An aspartate near the end of a helix was the most distinctive residue of this site, with much of the starting nanobody's CDR2 gathered around it. It belonged to the target, an HTH HARE-type domain-containing protein from Phycisphaerales. All structures and binding effects here came from a prediction model, not from the bench.

Target sequence: MSRALVRVSYQDLVAEMRRRQRSVGALEAKRAKLLKQLRELDRTIKTLAGKGTGAPSARGGGRAKNAMTLTQALEKVLSNKTMTVTDAADAVKDAGYRTNSNNFRTQVNIALIKSGKFKRVGRGQYTVK

Starting nanobody: QVKLEESGGGSVQAGGSLRLSCAASGHLYNLIGMGWFRQVPGKEREGVARIGRKYGITWYADSVRDRFTISQDNAKNTVYLQMNSLKLEDTAIYYCTLEFRDEFVPGGYYDVWGQGTQVTVSS

Structure prediction before any mutation:
Amino acid sequence: MSRALVRVSYQDLVAEMRRRQRSVGALEAKRAKLLKQLRELDRTIKTLAGKGTGAPSARGGGRAKNAMTLTQALEKVLSNKTMTVTDAADAVKDAGYRTNSNNFRTQVNIALIKSGKFKRVGRGQYTVK
Amino acid sequence: QVKLEESGGGSVQAGGSLRLSCAASGHLYNLIGMGWFRQVPGKEREGVARIGRKYGITWYADSVRDRFTISQDNAKNTVYLQMNSLKLEDTAIYYCTLEFRDEFVPGGYYDVWGQGTQVTVSS
């Protein structure tokens, strides 16, 4: 199977970029509308759950206050265990640590290195001192 | 949609034991944790116990920490709460809760709650 050699002009690349930008904008608008609808559903579900109805319920957003600091959660999940930064980030979330951070893995990495409570025991792997 | 089947509640004398079960079905692939809250009428709901789905890491309220044990059977999507050495203050409605990661709200979470199971502890 032969591929035709295609020359892509600068104008063609710019036109494609502009189409993609418009598409991203439309998706962002749709996302905002869906988030509004989700908040309305959360209010309804909260009302039904508060009345003890038979329907399963959901509550909005990850706003629950953490019972532990990140360092404390890391100490818990790494007790007698060795994990990478990525696995430790997953494990603290599994332990109930809630975060809305886009850079949570980086926050975990900093805590593992700078808190003084963890040691590196292999390539990218940590445990409690 | 998500469904919950709660069982195991009832009446018991102080010092006794009960085991709660909660079986989940339906759309579960964003499920990250399972557990129980309880509510005494006229008071706010309080967390009792939670278990993380991936690693099985547990959390307990201080008031139940050495008396209650949470466990899970992920093949059956079922969570269990073994309640030992029950006290009068454990009397409450116990709600199975499922915790989900929200794909559409960055950093968002939501919970699905069961109907509740009455636990009554008498002297």
């Amino acid at each position: 199977m032969s591929r035709a050699l295609v020359r892509v002009s600068y104008q063609d690349l710019v036109a494609e970029m502009r189409r993609r930008q418009r598409s991203v904008g439309a998706l962002e608008a749709k996302r905002a509308k869906l988030l509004k609808q989700l908040r309305e559903l959360d209010r309804t579900i909260k009302t039904l759950a508060g009345k003890g109805t038979g329907a399963p319920s959901a509550r909005g957003g990850g706003r629950a206050k953490n019972a532990m600091t990140l360092t404390q959660a890391l100490e818990k999940v790494l007790s007698n265990k060795t994990m990478t930064v990525t696995d430790a980030a997953d494990a603290v979330k599994d332990a109930g640590y809630r975060t809305n951070s886009n850079n949570f893995r980086t926050q975990v990495n900093i805590a593992l290195i700078k808190s003084g409570k963890f040691k590196r025991v292999g390539r990218g792997q940590y445990t409690v001192k | 949609q998500v469904k919950l089947e709660e069982s195991g509640g009832g009446s018991v004398q102080a010092g006794g034991s009960l085991r709660l079960s909660c079986a989940a079905s339906g759309h579960l692939y964003n499920l990250i944790g399972m557990g129980w809250f309880r509510q005494v009428p006229g008071k706010e709901r309080e967390g009792v116990a939670r278990i993380g789905r991936k690693y099985g890491i547990t959390w307990y309220a201080d008031s139940v920490r050495d008396r209650f044990t949470i466990s899970q059977d992920n093949a059956k999507n079922t969570v269990y709460l073994q309640m030992n050495s029950l006290k009068l203050e454990d009397t409450a409605i116990y709600y199975c809760t499922l915790e989900f990661r929200d794909e559409f709200v960055p950093g968002g979470y939501y919970d699905v709650w069961g109907q509740g199971t009455q636990v009554t502890v008498s002297s």

Numbering runs sequentially along each chain, without an antibody scheme. The aspartate was target D94, and binder residues R53 through G56 hydrogen-bonded to it through their backbone. In CDR3, binder E99, Y109 and D111 met target R98. Each round mutated the template, meaning the best design up to that point.

## Round 1: G107S

Binder G107, in CDR3, only grazed target T99 and N100. With G107S introduced, predicted binding stayed about the same. The serine rested against target N100 and the pose shifted, but the added contact apparently brought little. The template kept its glycine.

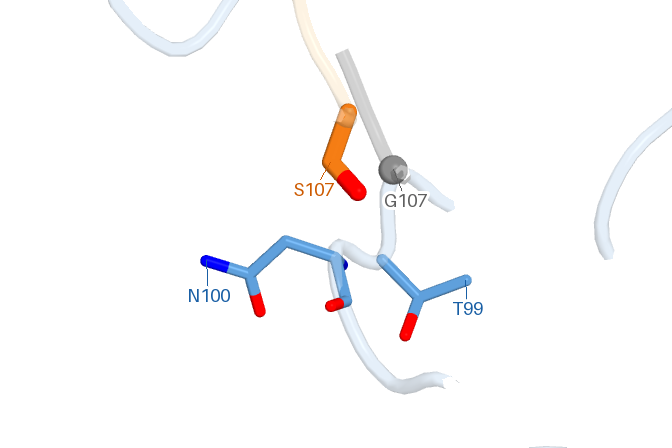
G107S beside target T99 and N100, with the old residue in gray, the new one in orange and the target's residues in blue. Throughout, dashed lines are the polar contacts of just the one model drawn; the text follows the consensus of the predictions, so the two can differ.

## Round 2: V105Y/V112Q

Both CDR3 valines made marginal contacts, V105 with target L35 and V112 with target P56. The pair likely made a looser binder than the template, by the prediction, and was dropped. No reliable pose emerged, so the contacts could not explain the loss or assign it to either mutation.

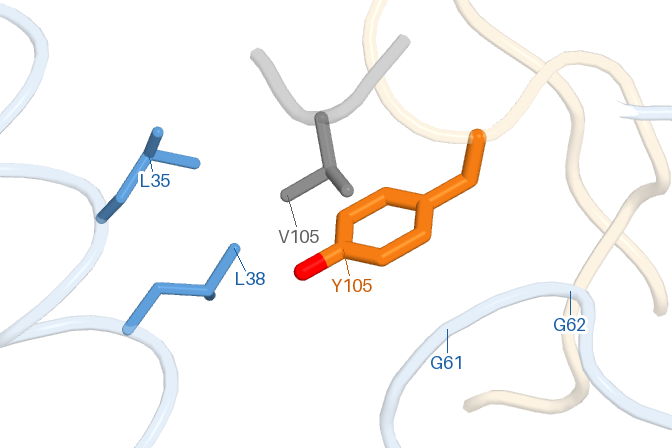
V105Y with target L35, L38, G61 and G62.

## Round 3: E99Y/G108P/Y110L

In CDR3, E99 lay against target R98 and formed a salt bridge with it, while G108 and Y110 had no consistent partner. Computed affinity after these mutations turned out far lower, and the template stood.

The variant could not be placed with confidence. Tyrosine removed a charge that complemented the arginine, proline restricted the backbone, and leucine replaced a ring that may have supported the loop. Any of these could have contributed.

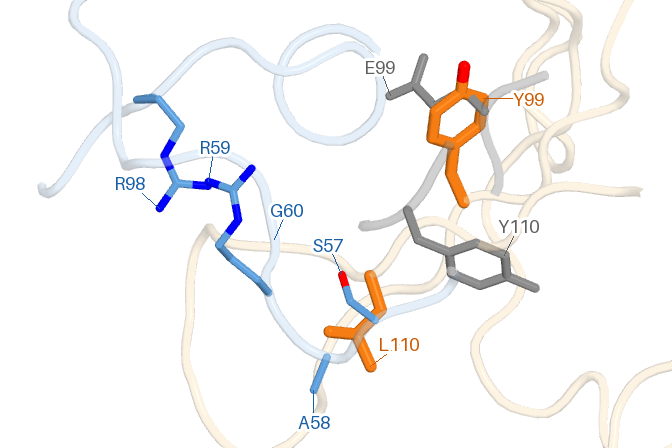
Y110L and E99Y with target S57 through G60 and R98.

## Round 4: Y55W/E103R/V105Y

Y55 in CDR2 sat against target D90, A91 and D94. In CDR3, E103 had no lasting contact and V105 brushed target L35. The call for this trio was that predicted binding went up, and all three entered the template.

In a shifted pose, W55 kept the tyrosine's contacts and extended to target M83 and D87. R103 just reached target N102, and Y105 had no regular partner. The larger indole covering more of the helix was a plausible explanation, though it was never tested alone.

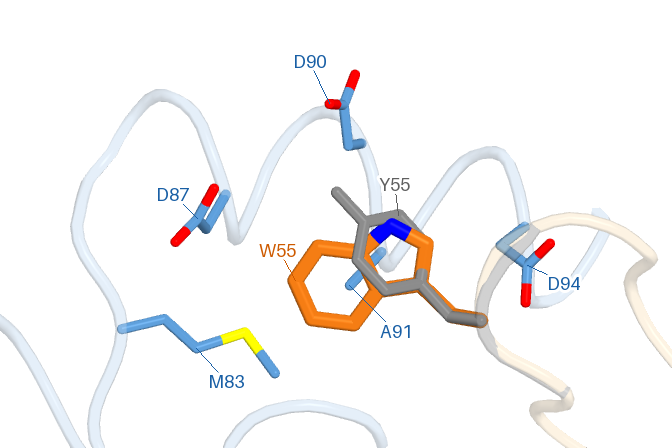
Y55W with target M83, D87, D90, A91 and D94.

## Round 5: Y110I

Y110 in CDR3 now lightly touched target A58 and R59. Compared with the template, Y110I was predicted to reduce affinity sharply and was discarded.

There was no trustworthy pose, and such faint contacts hardly explained the drop. The ring may have braced CDR3 so that its neighbors Y109 and D111 faced target R98. That would also fit the loss in round 3, which included leucine here.

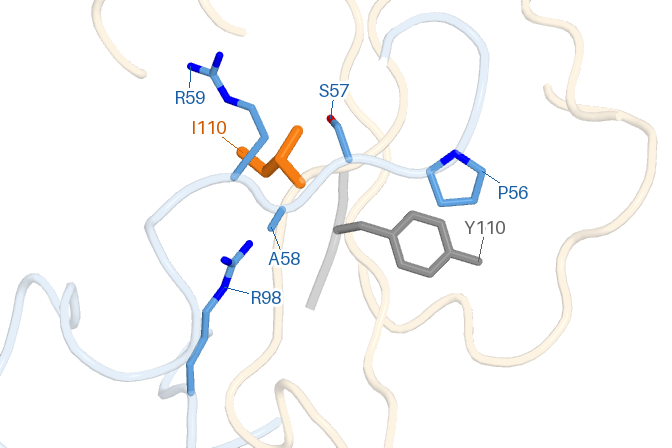
Y110I with target P56 through R59 and R98.

## Round 6: G56T/Y105A/Y109F

The backbone of G56 in CDR2 bonded to target D94. In CDR3, Y105 had no stable contact, while Y109 leaned on target R98 and hydrogen-bonded to the backbone of target T99. These mutations probably left the binder holding much less tightly, as modelled, and none was kept.

The complex was too uncertain to read. Threonine may have strained a turn suited to glycine, and phenylalanine lacked the hydroxyl for the bond to the target's backbone, but the effects were not separated.

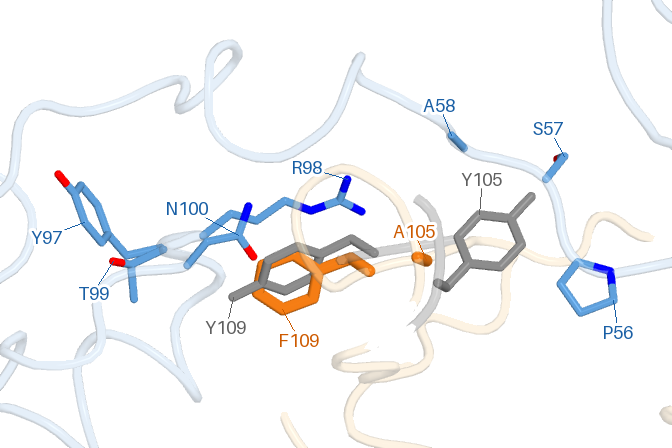
Y109F and Y105A with target P56 through A58 and Y97 through N100.

## Round 7: R50G/R53Q

Both CDR2 arginines engaged target D94: R50 bonded to that residue's backbone, and R53 used its own backbone. When R50G/R53Q was introduced, modelled binding weakened greatly, so both arginines stayed.

No dependable pose remained. Glutamine could in principle still make a backbone bond, whereas glycine had no side chain to offer. That made R50G the likelier culprit, without clearing R53Q.

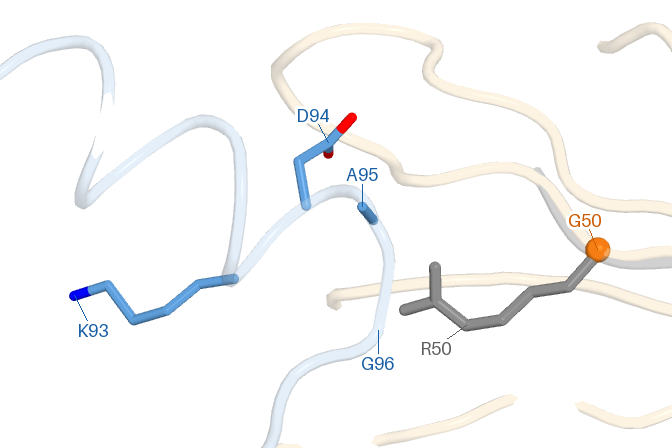
R50G with target K93, D94, A95 and G96.

## Round 8: I57T

I57 in CDR2 covered target V77, A91 and A95, and its backbone bonded to target D94. I57T likely made a far looser binder, going by the prediction, and was rejected.

Although the model settled on no clear pose, the chemistry suggested a reason. The valine and alanines formed a nonpolar patch, and threonine would have covered less of it while bringing in a hydroxyl that was costly to bury.

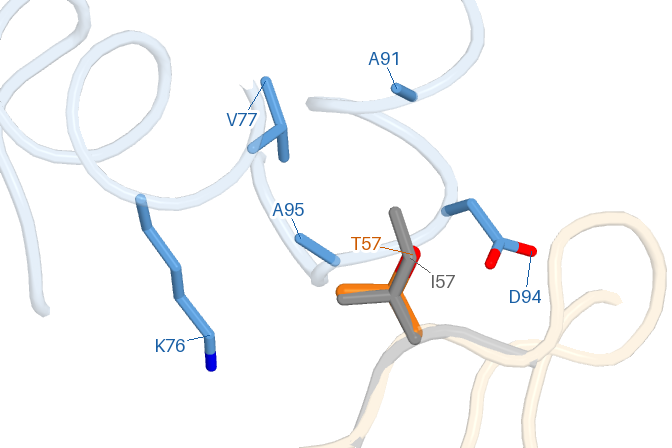
I57T with target K76, V77, A91, D94 and A95.

## Round 9: G107Y/D111F

In CDR3, the backbone of G107 bonded to target N100, and D111 formed a salt bridge with target R98. Predicted affinity following G107Y/D111F came out much lower, leaving the template unchanged.

The new contacts could not be established. Phenylalanine could not replace the charge pairing, and tyrosine may have crowded the loop where glycine had been. Either could account for the result.

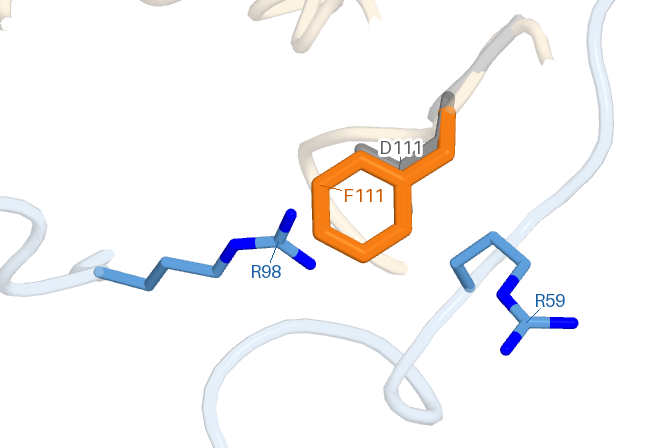
D111F with target R59 and R98.

## Round 10: F104T

F104 in CDR3 had no persistent contact with the target. The computed verdict on F104T was that binding went up, and it joined the template.

The threonine only skimmed target R31, but the pose shifted and binder R103 gained a hydrogen bond to the backbone of target N100. The benefit was therefore probably indirect, with the smaller, more polar residue letting the loop settle differently.

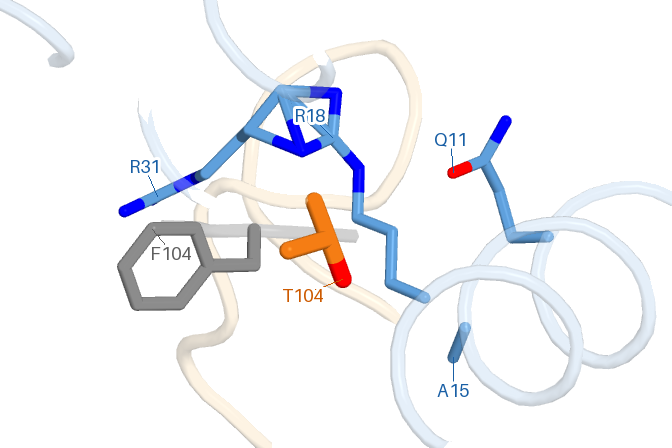
F104T with target Q11, A15, R18 and R31.

## Round 11: R50K

R50 in CDR2 still hydrogen-bonded to the backbone of target D94. Against the template, R50K was predicted to cut affinity severely, and arginine was retained.

The lysine variant had no convincing pose. Since it kept the positive charge, charge alone seemed insufficient. Arginine's reach and its flat guanidinium group, rich in hydrogen-bond donors, probably mattered, consistent with round 7.

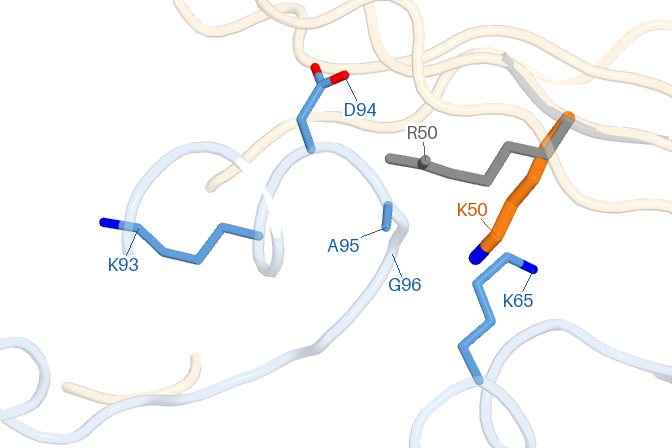
R50K with target K65 and K93 through G96.

## Round 12: G56Y/I57L/Y109G

Binder G56 and I57 made backbone bonds to target D94, and I57 also covered the nonpolar patch. Binder Y109 contacted target R98 and the backbone of target T99. In the model, this combination probably left the nanobody binding far less tightly, and it was set aside.

No pose was secure enough to interpret. Bulk in the CDR2 turn and loss of the ring beside target R98 were both plausible causes, echoing round 6. The leucine could not be judged separately.

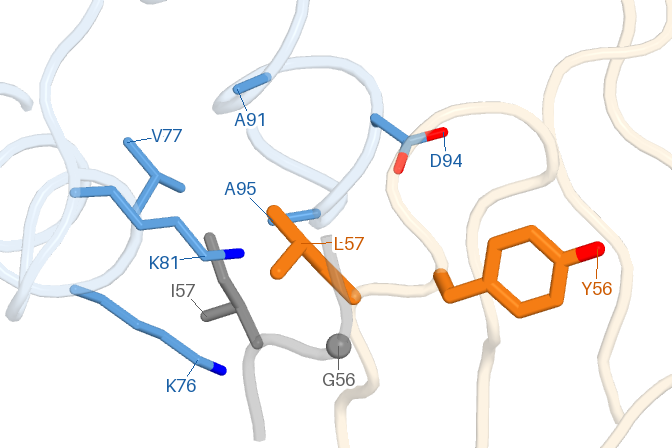
I57L and G56Y with target K76, V77, K81, A91, D94 and A95.

## Round 13: W55F/I57F/Y105I

In CDR2, W55 spanned target M83, D87, D90, A91 and D94, and I57 met target V77, A91, D94 and A95. Y105 in CDR3 still lacked a steady partner. With these mutations introduced, predicted binding weakened greatly, and the template stood.

F55 no longer reached target M83 or D87, F57 kept the isoleucine's contacts, and I105 found no partner. The pose shifted, bringing CDR3 against target D42 and K46 but costing binder R101 and R103 their hydrogen bonds in the target's T99–N100 stretch. Those losses and the smaller ring at position 55 may have outweighed the gains.

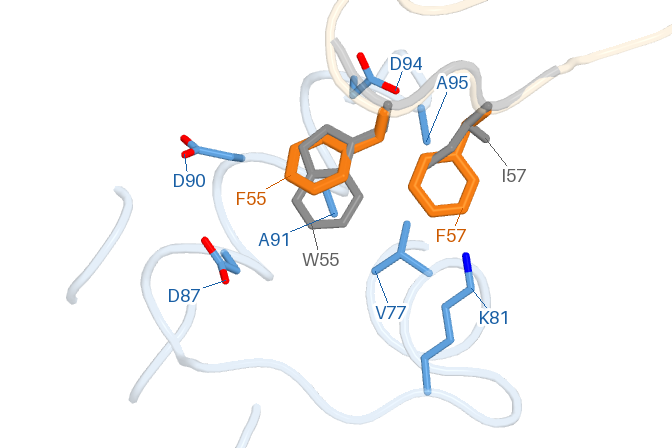
W55F and I57F with target V77, K81, D87, D90, A91, D94 and A95.

## Round 14: I57F/W59N

Binder I57 lay on the nonpolar patch, while W59, also in CDR2, scarcely reached target K76. Modelled affinity after I57F/W59N turned out higher, and both were carried forward.

F57 added target K81 to its contacts, and N59 hydrogen-bonded to the backbone of target A95. The pose shifted, and binder E99 lost its salt bridge to target R98. Broader packing, the new bond or both may have helped. The result also suggested that F57 alone had not caused the drop in round 13.

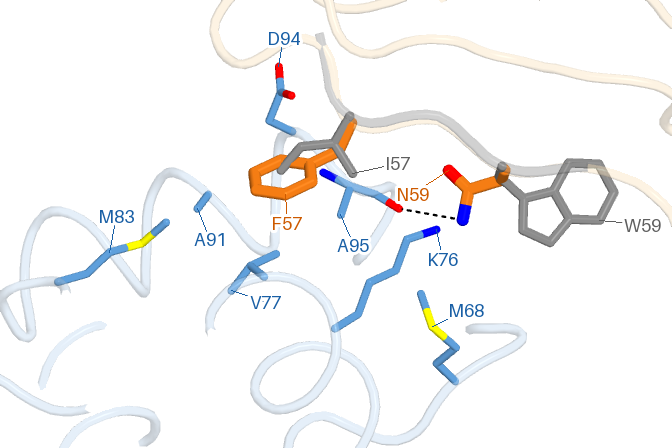
I57F and W59N with target M68, K76, V77, M83, A91, D94 and A95.

## Round 15: L28I/G107S

L28 in CDR1 made no sustained contact, and the backbone of binder G107 bonded to target N100. The call here was that predicted binding went far down, so neither mutation was adopted.

The nanobody took a different pose, with S107 against target R98 and bonded to the backbone of target T99. I28 still had no partner. Serine had been neutral in round 1, so L28I may have disturbed the loops, but the template had changed since then and the contacts did not settle the cause.

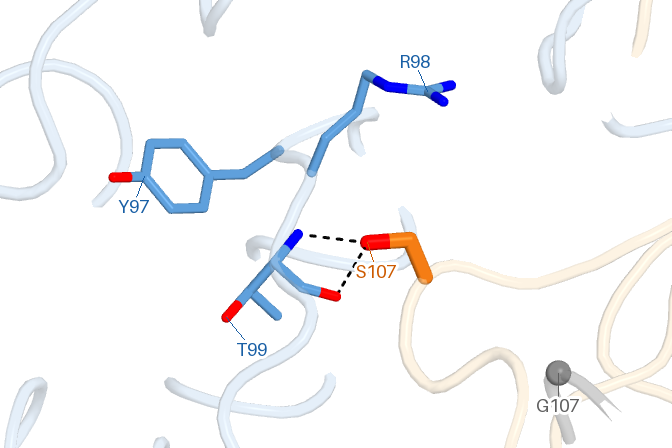
G107S with target Y97, R98 and T99.

## Round 16: I32V/G107S

I32 in CDR1 grazed target D94, and binder G107 again started with its backbone bond to target N100. Relative to the template, I32V/G107S was predicted to enhance affinity, and both were kept.

V32 still only brushed target D94, and S107 lightly touched target G61, T99 and N100. As the pose shifted, binder L4 met target P56, binder E99 paired with target R63, and the backbone of binder R103 bonded to target N100. Binder F57, R101 and Y109 lost their respective links to target K81, N100 and T99. The gain probably came from this resettling, and serine's mixed history suggested that its effect depended on the residues accompanying it.

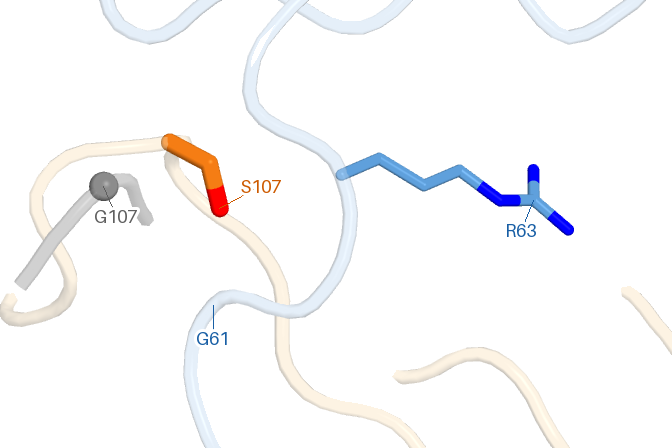
G107S with target G61 and R63.

## The resulting design

Round 16 gave the best design overall, with a confidently modelled interface and predicted binding far better than at the start. It carried I32V/Y55W/I57F/W59N/E103R/F104T/V105Y/G107S.

Final sequence: QVKLEESGGGSVQAGGSLRLSCAASGHLYNLVGMGWFRQVPGKEREGVARIGRKWGFTNYADSVRDRFTISQDNAKNTVYLQMNSLKLEDTAIYYCTLEFRDRTYPSGYYDVWGQGTQVTVSS

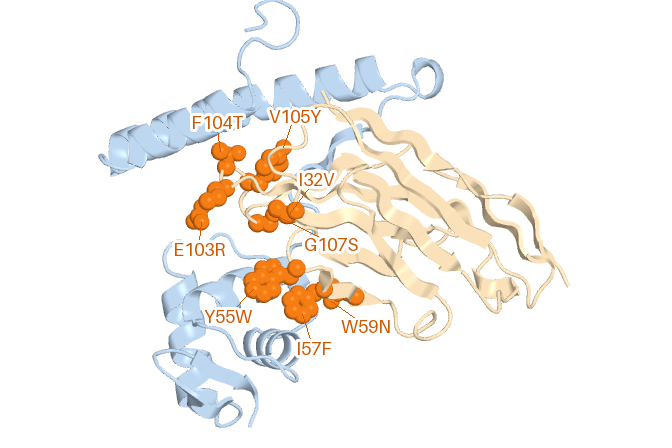
The whole final complex, with the target in pale blue, the binder in pale orange and side chains that differ from the start as orange spheres.

## What this target wanted

The predictions favored a CDR2 turn that offered the backbone of positions 53–57 to target D94, supported by arginine at 50 and a salt bridge from binder K54 to target D90. They favored tryptophan at 55 along the helix, glycine at 56, and a large nonpolar residue at 57 over target V77, A91 and A95. Phenylalanine there did best when paired with asparagine at 59.

In CDR3, the favored design set acidic E99 and D111 against target R63 and R98, respectively, and laid Y109 on target R98. Binder R103 supplied hydrogen bonds to target N100 through N102, with a small polar threonine beside it at 104. The backbones of binder D111 and W113 also paired with the target strand at R59 and S57.

The clearest things to avoid, each predicted to be costly on its own, were lysine at 50, threonine at 57 and isoleucine in place of Y110. Replacing binder G56, Y109 or D111 also looked risky, though those mutations were only tried in combinations.